# Mutations in a nanobody against ribosomal protein bL21

Our target is large ribosomal subunit protein bL21 from Helicobacter pylori: MSYAIFKHGGKQYKVVEGDIVLLDKMNKEPKALVELVEVLAVSKEGKLSCGKPFVNGAKIEAEVINEGRSKKVITFKKRRRKDSKTKRGFRRDFTRVRITKIVA

Our starting binder is this nanobody, numbered straight along the chain rather than by an antibody scheme: EVQLVESGGGLVQPGGSLTLSCAASGSTSNIFLIAWYRQAPGKKRELVAGIFDLGITVYMDSVKGRFTISRDNAKNSVYLQMNSLRAEDTAVYYCAAEREEGGEWKDYWGQGTLVTVSS

Co-folded model of the target and the binder:
């Protein structure tokens, strides 16, 4: 089975065809086709290749499923009900995609 | 400049284990990938395993499940744990690093360490 490593938004992802991944928001409509060209490594037919830094001619084709914002992550310290509380939340905008093809 | 020194090679029987080490020194910031390659007599050098700066690991199929690459950033070292060794794993193993320098990508190579798997 083939897999690839790609870079997007300062993050690295290891994927196979069929995977669903959340990427930094790309502002795309559902069913839009996207290409991820910053491919760092490809394993195909048992042979591993790494790029310098990108594998020439490699790309990952994906289809947008939807976009959204991740659930707010709230960090709490233990506290009594009347005590002050520290609430810190952050959310990341994402584009959910399905990996449809690894081209090497 | 980055210097890489491999160690841990030797003679081992089939089914045995070895741990290879790759110590990096010099200008070790911005190392993007450290990888192990191997070259058997009469064959082309092949990529065995790699570890990226953010921790993702990759392996060639024939070693997956038997070899584990890991990193100790405090020691600027990368390790290849090789288990269930087979005669086909006999090769000189090289550590290589890809580093970004001023907008260019440069490769650095160690001198190699010999692994012989034989009865």
């Amino acid at each position: 089975m083939s897999y690839a490593i790609f870079k997007h938004g300062g993050k690295q992802y290891k994927v196979v065809e069929g995977d669903i991944v959340l990427l930094d928001k790309m502002n795309k409509e559902p069913k839009a086709l996207v290409e991820l060209v910053e491919v760092l490594a490809v394993s195909k037919e048992g042979k591993l290749s790494c790029g310098k830094p990108f594998v020439n001619g490699a790309k990952i084709e994906a289809e947008v499923i939807n976009e959204g914002r991740s659930k707010k992550v709230i960090t709490f310290k233990k506290r009594r009900r009347k005590d002050s509380k520290t609430k810190r939340g952050f959310r990341r905008d994402f584009t959910r995609v399905r990996i449809t093809k690894i081209v090497a | 400049e980055v210097q890489l020194v491999e160690s841990g090679g030797g003679l081992v029987q089939p089914g045995g284990s070895l741990t290879l080490s790759c110590a990096a020194s010099g200008s070790t910031s911005n190392i993007f990938l450290i990888a192990w390659y191997r070259q058997a007599p009469g064959k082309k050098r092949e990529l065995v395993a790699g570890i990226f700066d953010l921790g993702i690991t990759v392996y060639m199929d024939s070693v997956k499940g038997r070899f584990t690459i890991s990193r100790d950033n405090a020691k600027n070292s990368v390790y290849l744990q090789m288990n269930s060794l087979r005669a086909e794993d006999t090769a000189v193993y090289y550590c290589a690093a890809e580093r970004e320098e001023g907008g260019e990508w440069k490769d650095y190579w160690g001198q190699g360490t010999l692994v012989t798997v034989s009865s």

Every structure and every effect on binding here is a computed prediction, presumably a fair guess, but never a measurement.

1. We begin in the binder's CDR2 with phenylalanine 52 to histidine. In the starting design, our first reference, this ring lies against the target's Ile5, Leu40 and Ala41. The histidine form of the binder is predicted to grip the target far less tightly. No reliable pose emerges, so we have no new contacts to inspect, but a polar ring is probably a poor match for such a greasy patch. We keep phenylalanine.

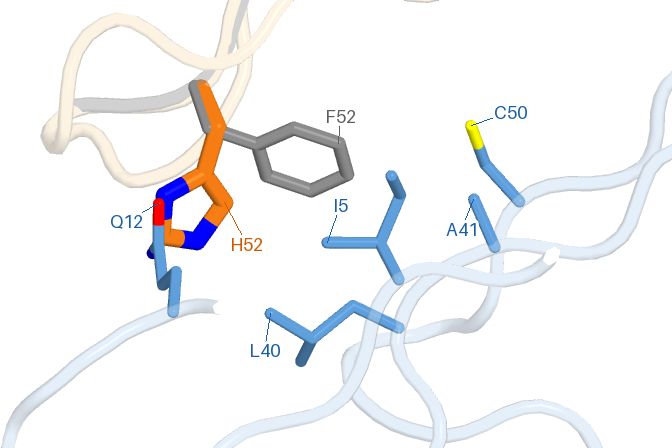
Phenylalanine 52 to histidine, overlaid on the reference pose, with the old side chain gray, the new one orange, and target Ile5, Gln12, Leu40, Ala41 and Cys50 blue. Throughout, dashed lines are the polar contacts of just the one model drawn; only those that persist from model to model count as bonds in the text.

2. Over in CDR3, we take aspartate 107 to proline. The aspartate rests against the target's Lys52 and forms a salt bridge with it. Under this mutation, the predicted affinity moves downward. Proline only grazes the lysine, and although binder Trp105 picks up target Leu40, that apparently cannot make up for the lost interaction. The reference stands.

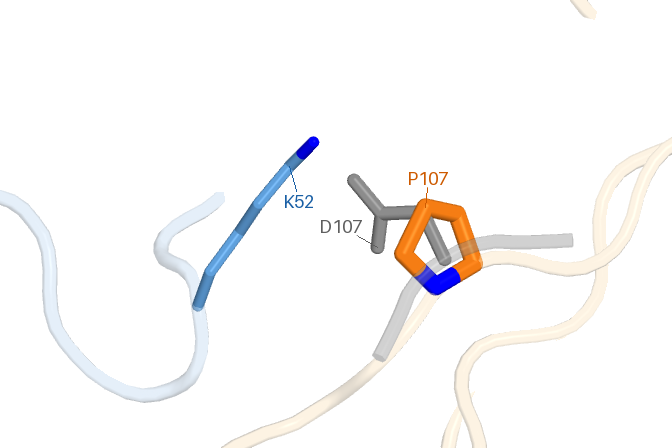
Aspartate 107 to proline, beside target Lys52.

3. At the same position comes aspartate 107 to tyrosine, again replacing the charged partner of target Lys52. Introducing tyrosine increases the binder's computed affinity. The new residue lies along the lysine and hydrogen-bonds to its backbone. A broad ring with a polar anchor may be worth more than a salt bridge, which has to compete with water. This mutant becomes the reference.

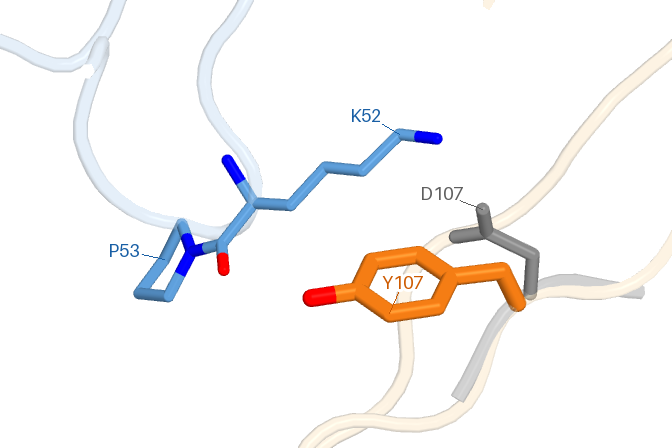
Aspartate 107 to tyrosine, with target Lys52 and Pro53.

4. Now to CDR1, and phenylalanine 32 to tryptophan. The phenylalanine leans on the target's Leu40. It is a larger aromatic ring whose consequences we see here: modelled binding worsens sharply. Tryptophan contacts target Lys7 instead of Leu40, which suggests that it cannot settle where the smaller ring sits. Phenylalanine stays.

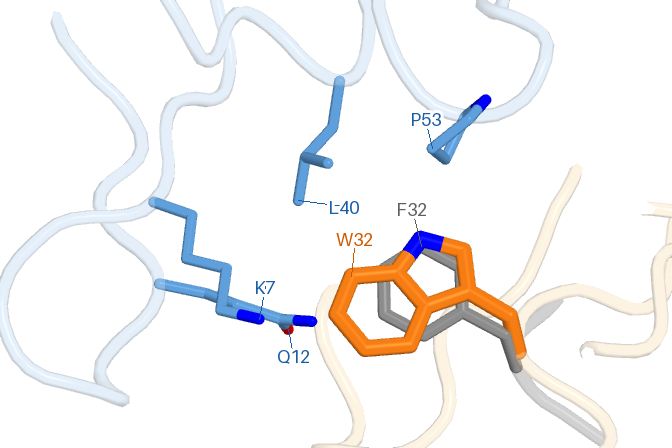
Phenylalanine 32 to tryptophan, among target Lys7, Gln12, Leu40 and Pro53.

5. Back in CDR2, we have aspartate 53 to threonine. The aspartate makes a hydrogen bond to the target's Gln12. Given threonine, we would expect greatly diminished binding. The hydrogen bond is gone, and the new side chain hardly reaches the glutamine. Threonine carries its polar group closer to the backbone, so it probably falls short. We keep the reference.

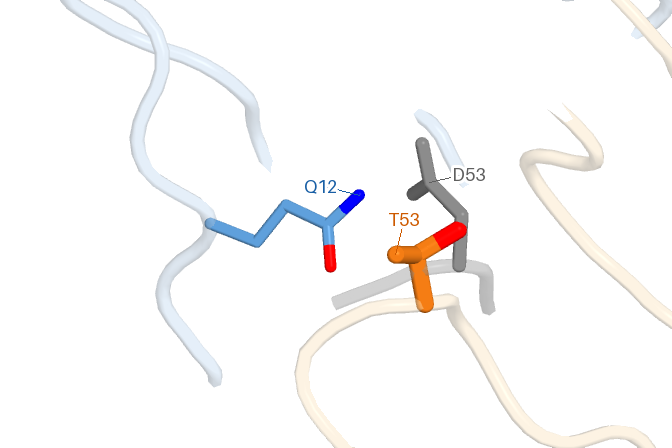
Aspartate 53 to threonine, next to target Gln12.

6. Next is tyrosine 107 to arginine, replacing the CDR3 ring that lies along target Lys52 and bonds to its backbone. With this mutation, the binder ends up binding far worse in the prediction. Arginine puts a positive charge near the positive lysine, so repulsion is a likely cause. Binder Trp105 gains contact with that lysine, while binder Phe32 loses target Leu40. Tyrosine stays.

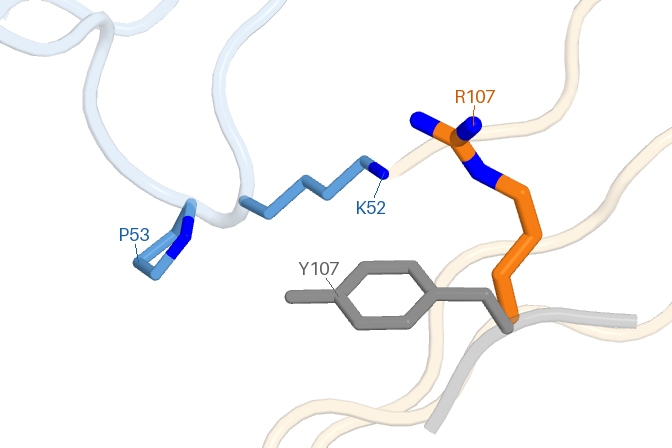
Tyrosine 107 to arginine, with target Lys52 and Pro53.

7. Consider leucine 54 to histidine, in CDR2, where the leucine sits against the target's Gln12. The histidine form is predicted to hold the target much less tightly. Yet histidine also sits against Gln12, so the contacts do not explain the loss. We keep leucine.

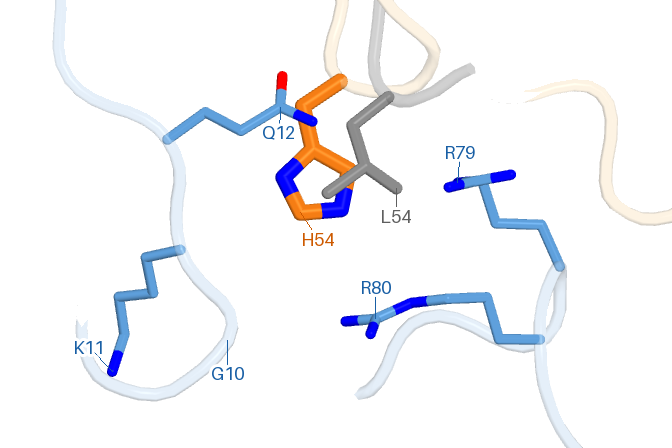
Leucine 54 to histidine, with target Gly10, Lys11, Gln12, Arg79 and Arg80.

8. The same neighbour of target Gln12 now changes by leucine 54 to proline. Under this mutation, computed affinity moves steeply downward. Proline still meets the glutamine, but binder Asp53 loses its hydrogen bond to it, and binder Ile56 comes away from target Tyr13. Proline restricts the backbone, and it may be bending this part of CDR2 out of position. The reference is unchanged.

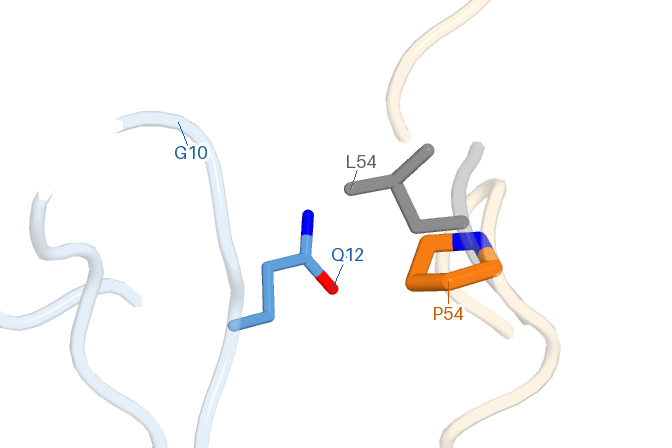
Leucine 54 to proline, near target Gly10 and Gln12.

9. We return to CDR3 for tyrosine 107 to asparagine. Recall that tyrosine both lies against target Lys52 and bonds to its backbone. Introducing asparagine greatly decreases predicted affinity. It still contacts the lysine, as binder Glu98 now does too, but the hydrogen bond is missing. A short amide seems to lack the reach and surface of the ring, which we retain.

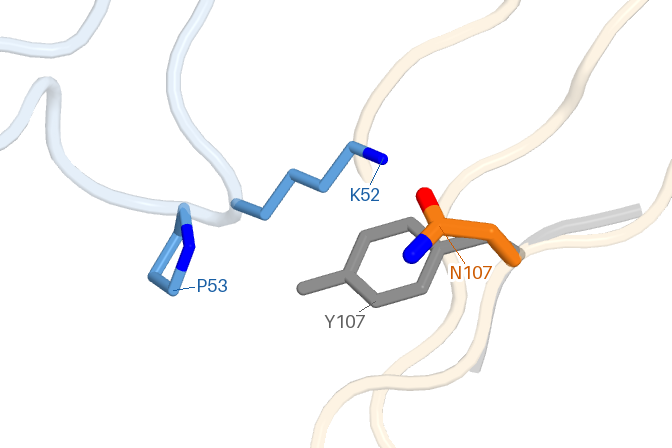
Tyrosine 107 to asparagine, beside target Lys52 and Pro53.

10. In CDR1, phenylalanine 32 to arginine replaces the ring resting on target Leu40. It is a long, charged side chain that we are weighing here, and modelled binding worsens greatly. Arginine lies against target Pro53 and hydrogen-bonds to its backbone, while binder Tyr107 loses its bond to the backbone of target Lys52. The new contacts apparently cannot repay that loss and the departure from Leu40. The reference stands.

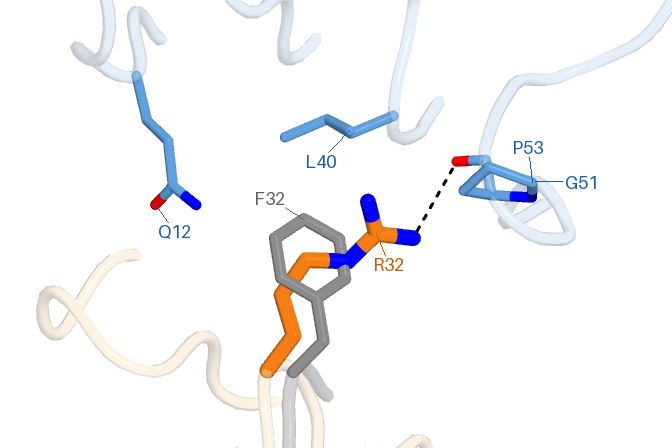
Phenylalanine 32 to arginine, among target Gln12, Leu40, Gly51 and Pro53.

11. Now take phenylalanine 52 to asparagine. In the current reference, this CDR2 ring touches the target's Ile5, Gln12, Leu40 and Ala41. Given asparagine, the expected binding is much diminished. The binder cannot be placed on the target with any certainty. Presumably a small polar side chain leaves this mostly hydrophobic surface poorly covered. Phenylalanine stays.

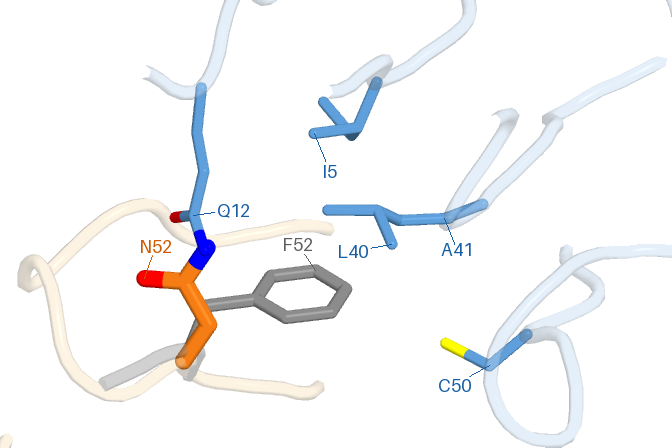
Phenylalanine 52 to asparagine, overlaid on the reference pose, with target Ile5, Gln12, Leu40, Ala41 and Cys50.

12. Two residues along is leucine 54 to asparagine, at the contact with target Gln12. As for this mutant, it ends up with far worse predicted binding. Its pose is too uncertain for us to read contacts from it. Asparagine is close to leucine in size, so the position may need a nonpolar side chain, on a backbone freer than proline allows. We keep leucine.

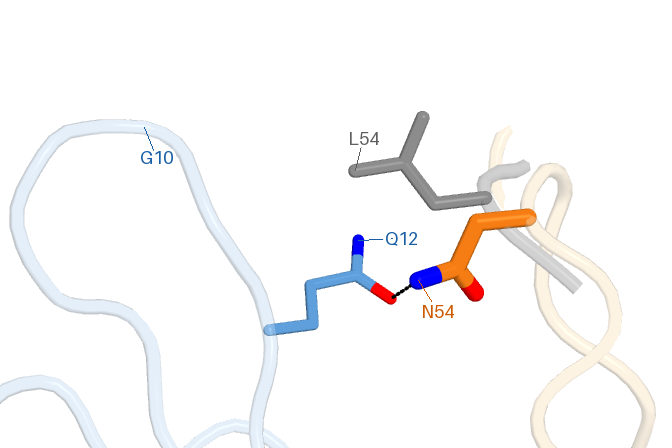
Leucine 54 to asparagine, near target Gly10 and Gln12.

13. Next door, aspartate 53 to asparagine changes the binder's hydrogen-bonding partner for target Gln12. The asparagine form is predicted to grip the target more tightly. The hydrogen bond remains, so the contacts alone do not explain the gain. Unlike threonine, asparagine preserves the reach of aspartate, and a neutral amide may be easier to withdraw from water. This mutant, carrying Asn53 and Tyr107, becomes the reference.

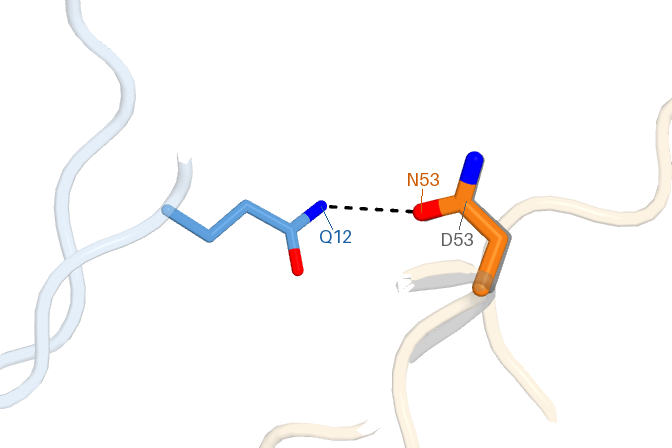
Aspartate 53 to asparagine, next to target Gln12.

14. In CDR3, we come to tryptophan 105 to leucine. The tryptophan lies against the target's Pro53. Under this mutation, modelled affinity falls a long way. Leucine touches both Pro53 and Lys52 of the target, so no lost partner accounts for the drop. Aromatic faces often stack well on proline rings, and leucine may offer a poorer fit. Tryptophan stays.

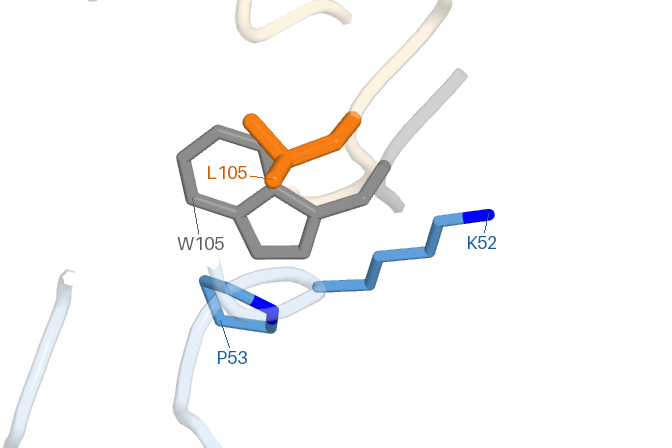
Tryptophan 105 to leucine, with target Lys52 and Pro53.

15. At the end of CDR2 we have tyrosine 59 to glycine. This residue hydrogen-bonds to the target's Tyr3 through its own backbone. Introducing glycine leaves predicted affinity about unchanged. The bond survives, as it needs no side chain, and that probably explains the tolerance. A backbone bond between binder Asp61 and target Gly46 is lost at little apparent cost. With no clear gain, we keep the reference.

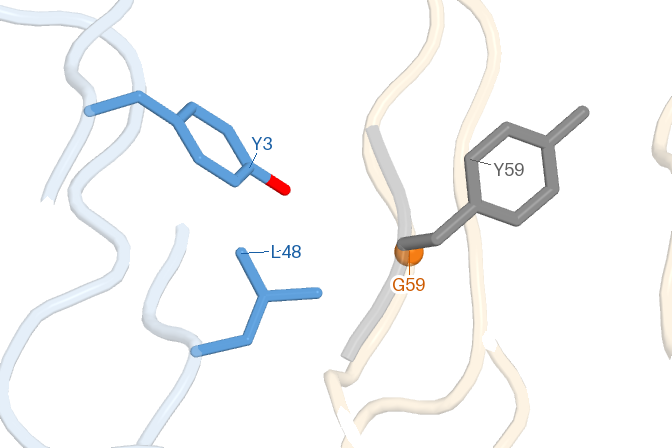
Tyrosine 59 to glycine, near target Tyr3 and Leu48.

16. Now for tyrosine 107 to leucine, at the CDR3 residue that rests on target Lys52 and bonds to its backbone. It is a purely hydrophobic side chain whose effect we follow here: computed binding worsens. Leucine scarcely brushes the lysine, and its side chain cannot hydrogen-bond. Greasiness alone seems insufficient, and we stay with tyrosine.

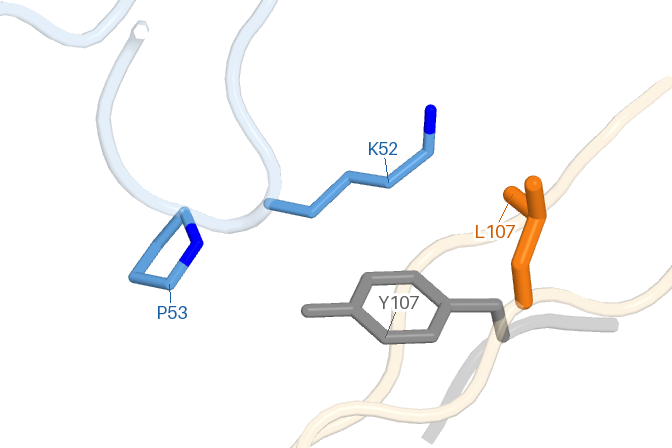
Tyrosine 107 to leucine, beside target Lys52 and Pro53.

17. In CDR2, phenylalanine 52 to methionine replaces the ring covering target Ile5, Gln12, Leu40 and Ala41. Given methionine, we would expect severely diminished binding. It keeps the other partners but no longer reaches Ala41. Taken with histidine and asparagine, this suggests that the site needs the breadth and rigidity of the phenyl ring as well as its hydrophobicity. The reference stands.

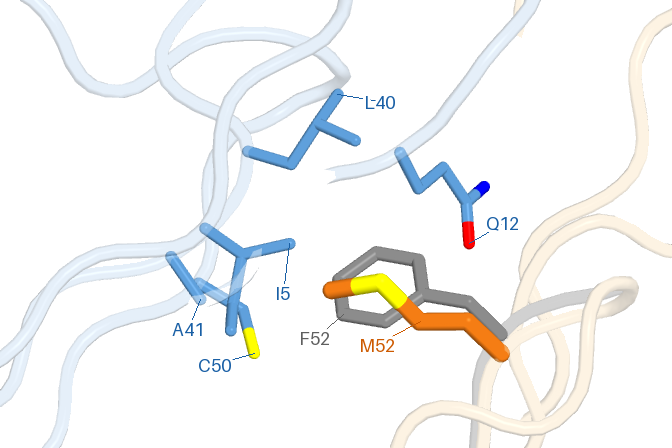
Phenylalanine 52 to methionine, among target Ile5, Gln12, Leu40, Ala41 and Cys50.

18. We move to glutamate 98 to leucine, in CDR3. The glutamate makes only glancing contact with the target's Gly51, Lys52 and Pro53. With leucine, the binder ends up binding better in the prediction. Leucine settles against Lys52 and Pro53. Around it, binder Phe32 gains target Pro53, binder Trp105 gains target Lys52, and binder Tyr107 hydrogen-bonds to the backbone of target Gly51. A nonpolar side chain probably suits the proline ring and the lysine's hydrocarbon stem, letting its neighbours close in. This mutant becomes the reference.

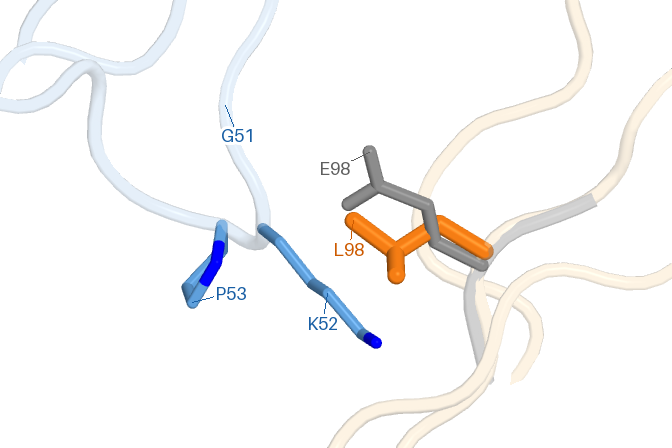
Glutamate 98 to leucine, with target Gly51, Lys52 and Pro53.

19. In the same loop, we take tryptophan 105 to serine. The tryptophan now covers both Lys52 and Pro53 of the target. The serine form is predicted to grip far less tightly. Serine hardly meets either residue, and together with the leucine mutant at this position, that points to a need for a large aromatic surface. We keep tryptophan.

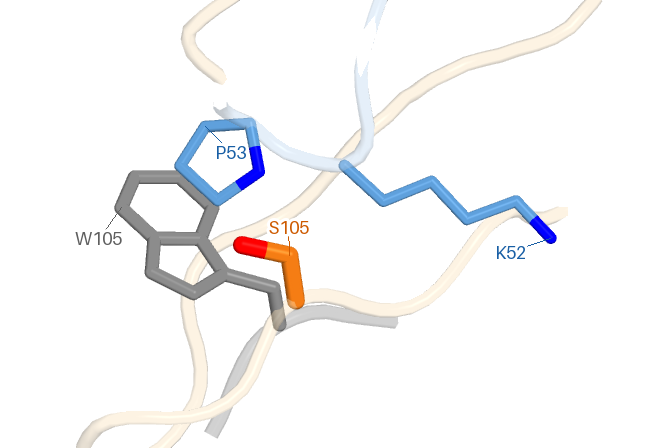
Tryptophan 105 to serine, beside target Lys52 and Pro53.

The best design overall combines aspartate 53 to asparagine, glutamate 98 to leucine and aspartate 107 to tyrosine, and it is predicted to bind far better than the start.

Here is its sequence: EVQLVESGGGLVQPGGSLTLSCAASGSTSNIFLIAWYRQAPGKKRELVAGIFNLGITVYMDSVKGRFTISRDNAKNSVYLQMNSLRAEDTAVYYCAALREEGGEWKYYWGQGTLVTVSS

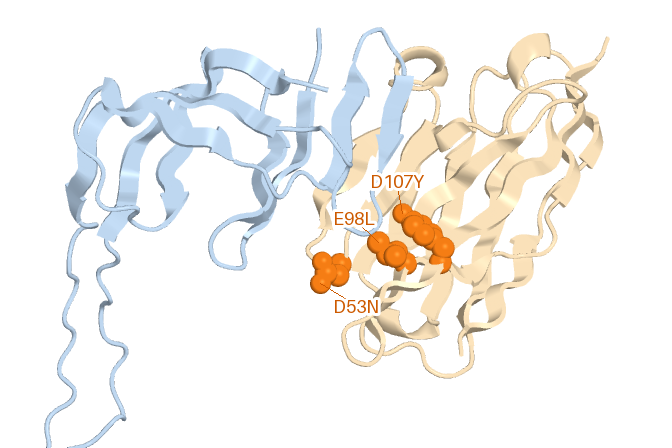
The final complex, with the target pale blue, the binder pale orange, and the changed side chains Asn53, Leu98 and Tyr107 as orange spheres.

So what does this target want from a binder? On its strands, the predictions favor binder Phe52 over the hydrophobic patch of target Ile5, Leu40 and Ala41. At target Gln12, they favor a neutral hydrogen-bonding amide at binder position 53, with leucine beside it at 54. The binder's Leu33, Leu47, Ile56 and Val58 extend the nonpolar contact, and its Thr57, Tyr59 and Asp61 supply backbone hydrogen bonds. Of these supporting positions, only 59 is varied here, and its side chain appears dispensable.

Around the target's loop from Gly51 to Pro53, the predictions favor an uncharged, largely aromatic cluster on the binder: Phe32 bridging to target Leu40, Leu98 filling in, Trp105 offering a broad face, and Tyr107 adding a hydrogen bond to the target's backbone. Covering the target's Lys52 this way fares better than offering it acidic partners.

The same predictions tell us to avoid arginine at binder positions 32 and 107, proline at 54 and 107, and polar replacements at 52 and 54. They also warn that similar chemistry is no substitute for shape, since tryptophan at 32, methionine at 52, threonine at 53 and leucine at 105 all carry a large predicted cost.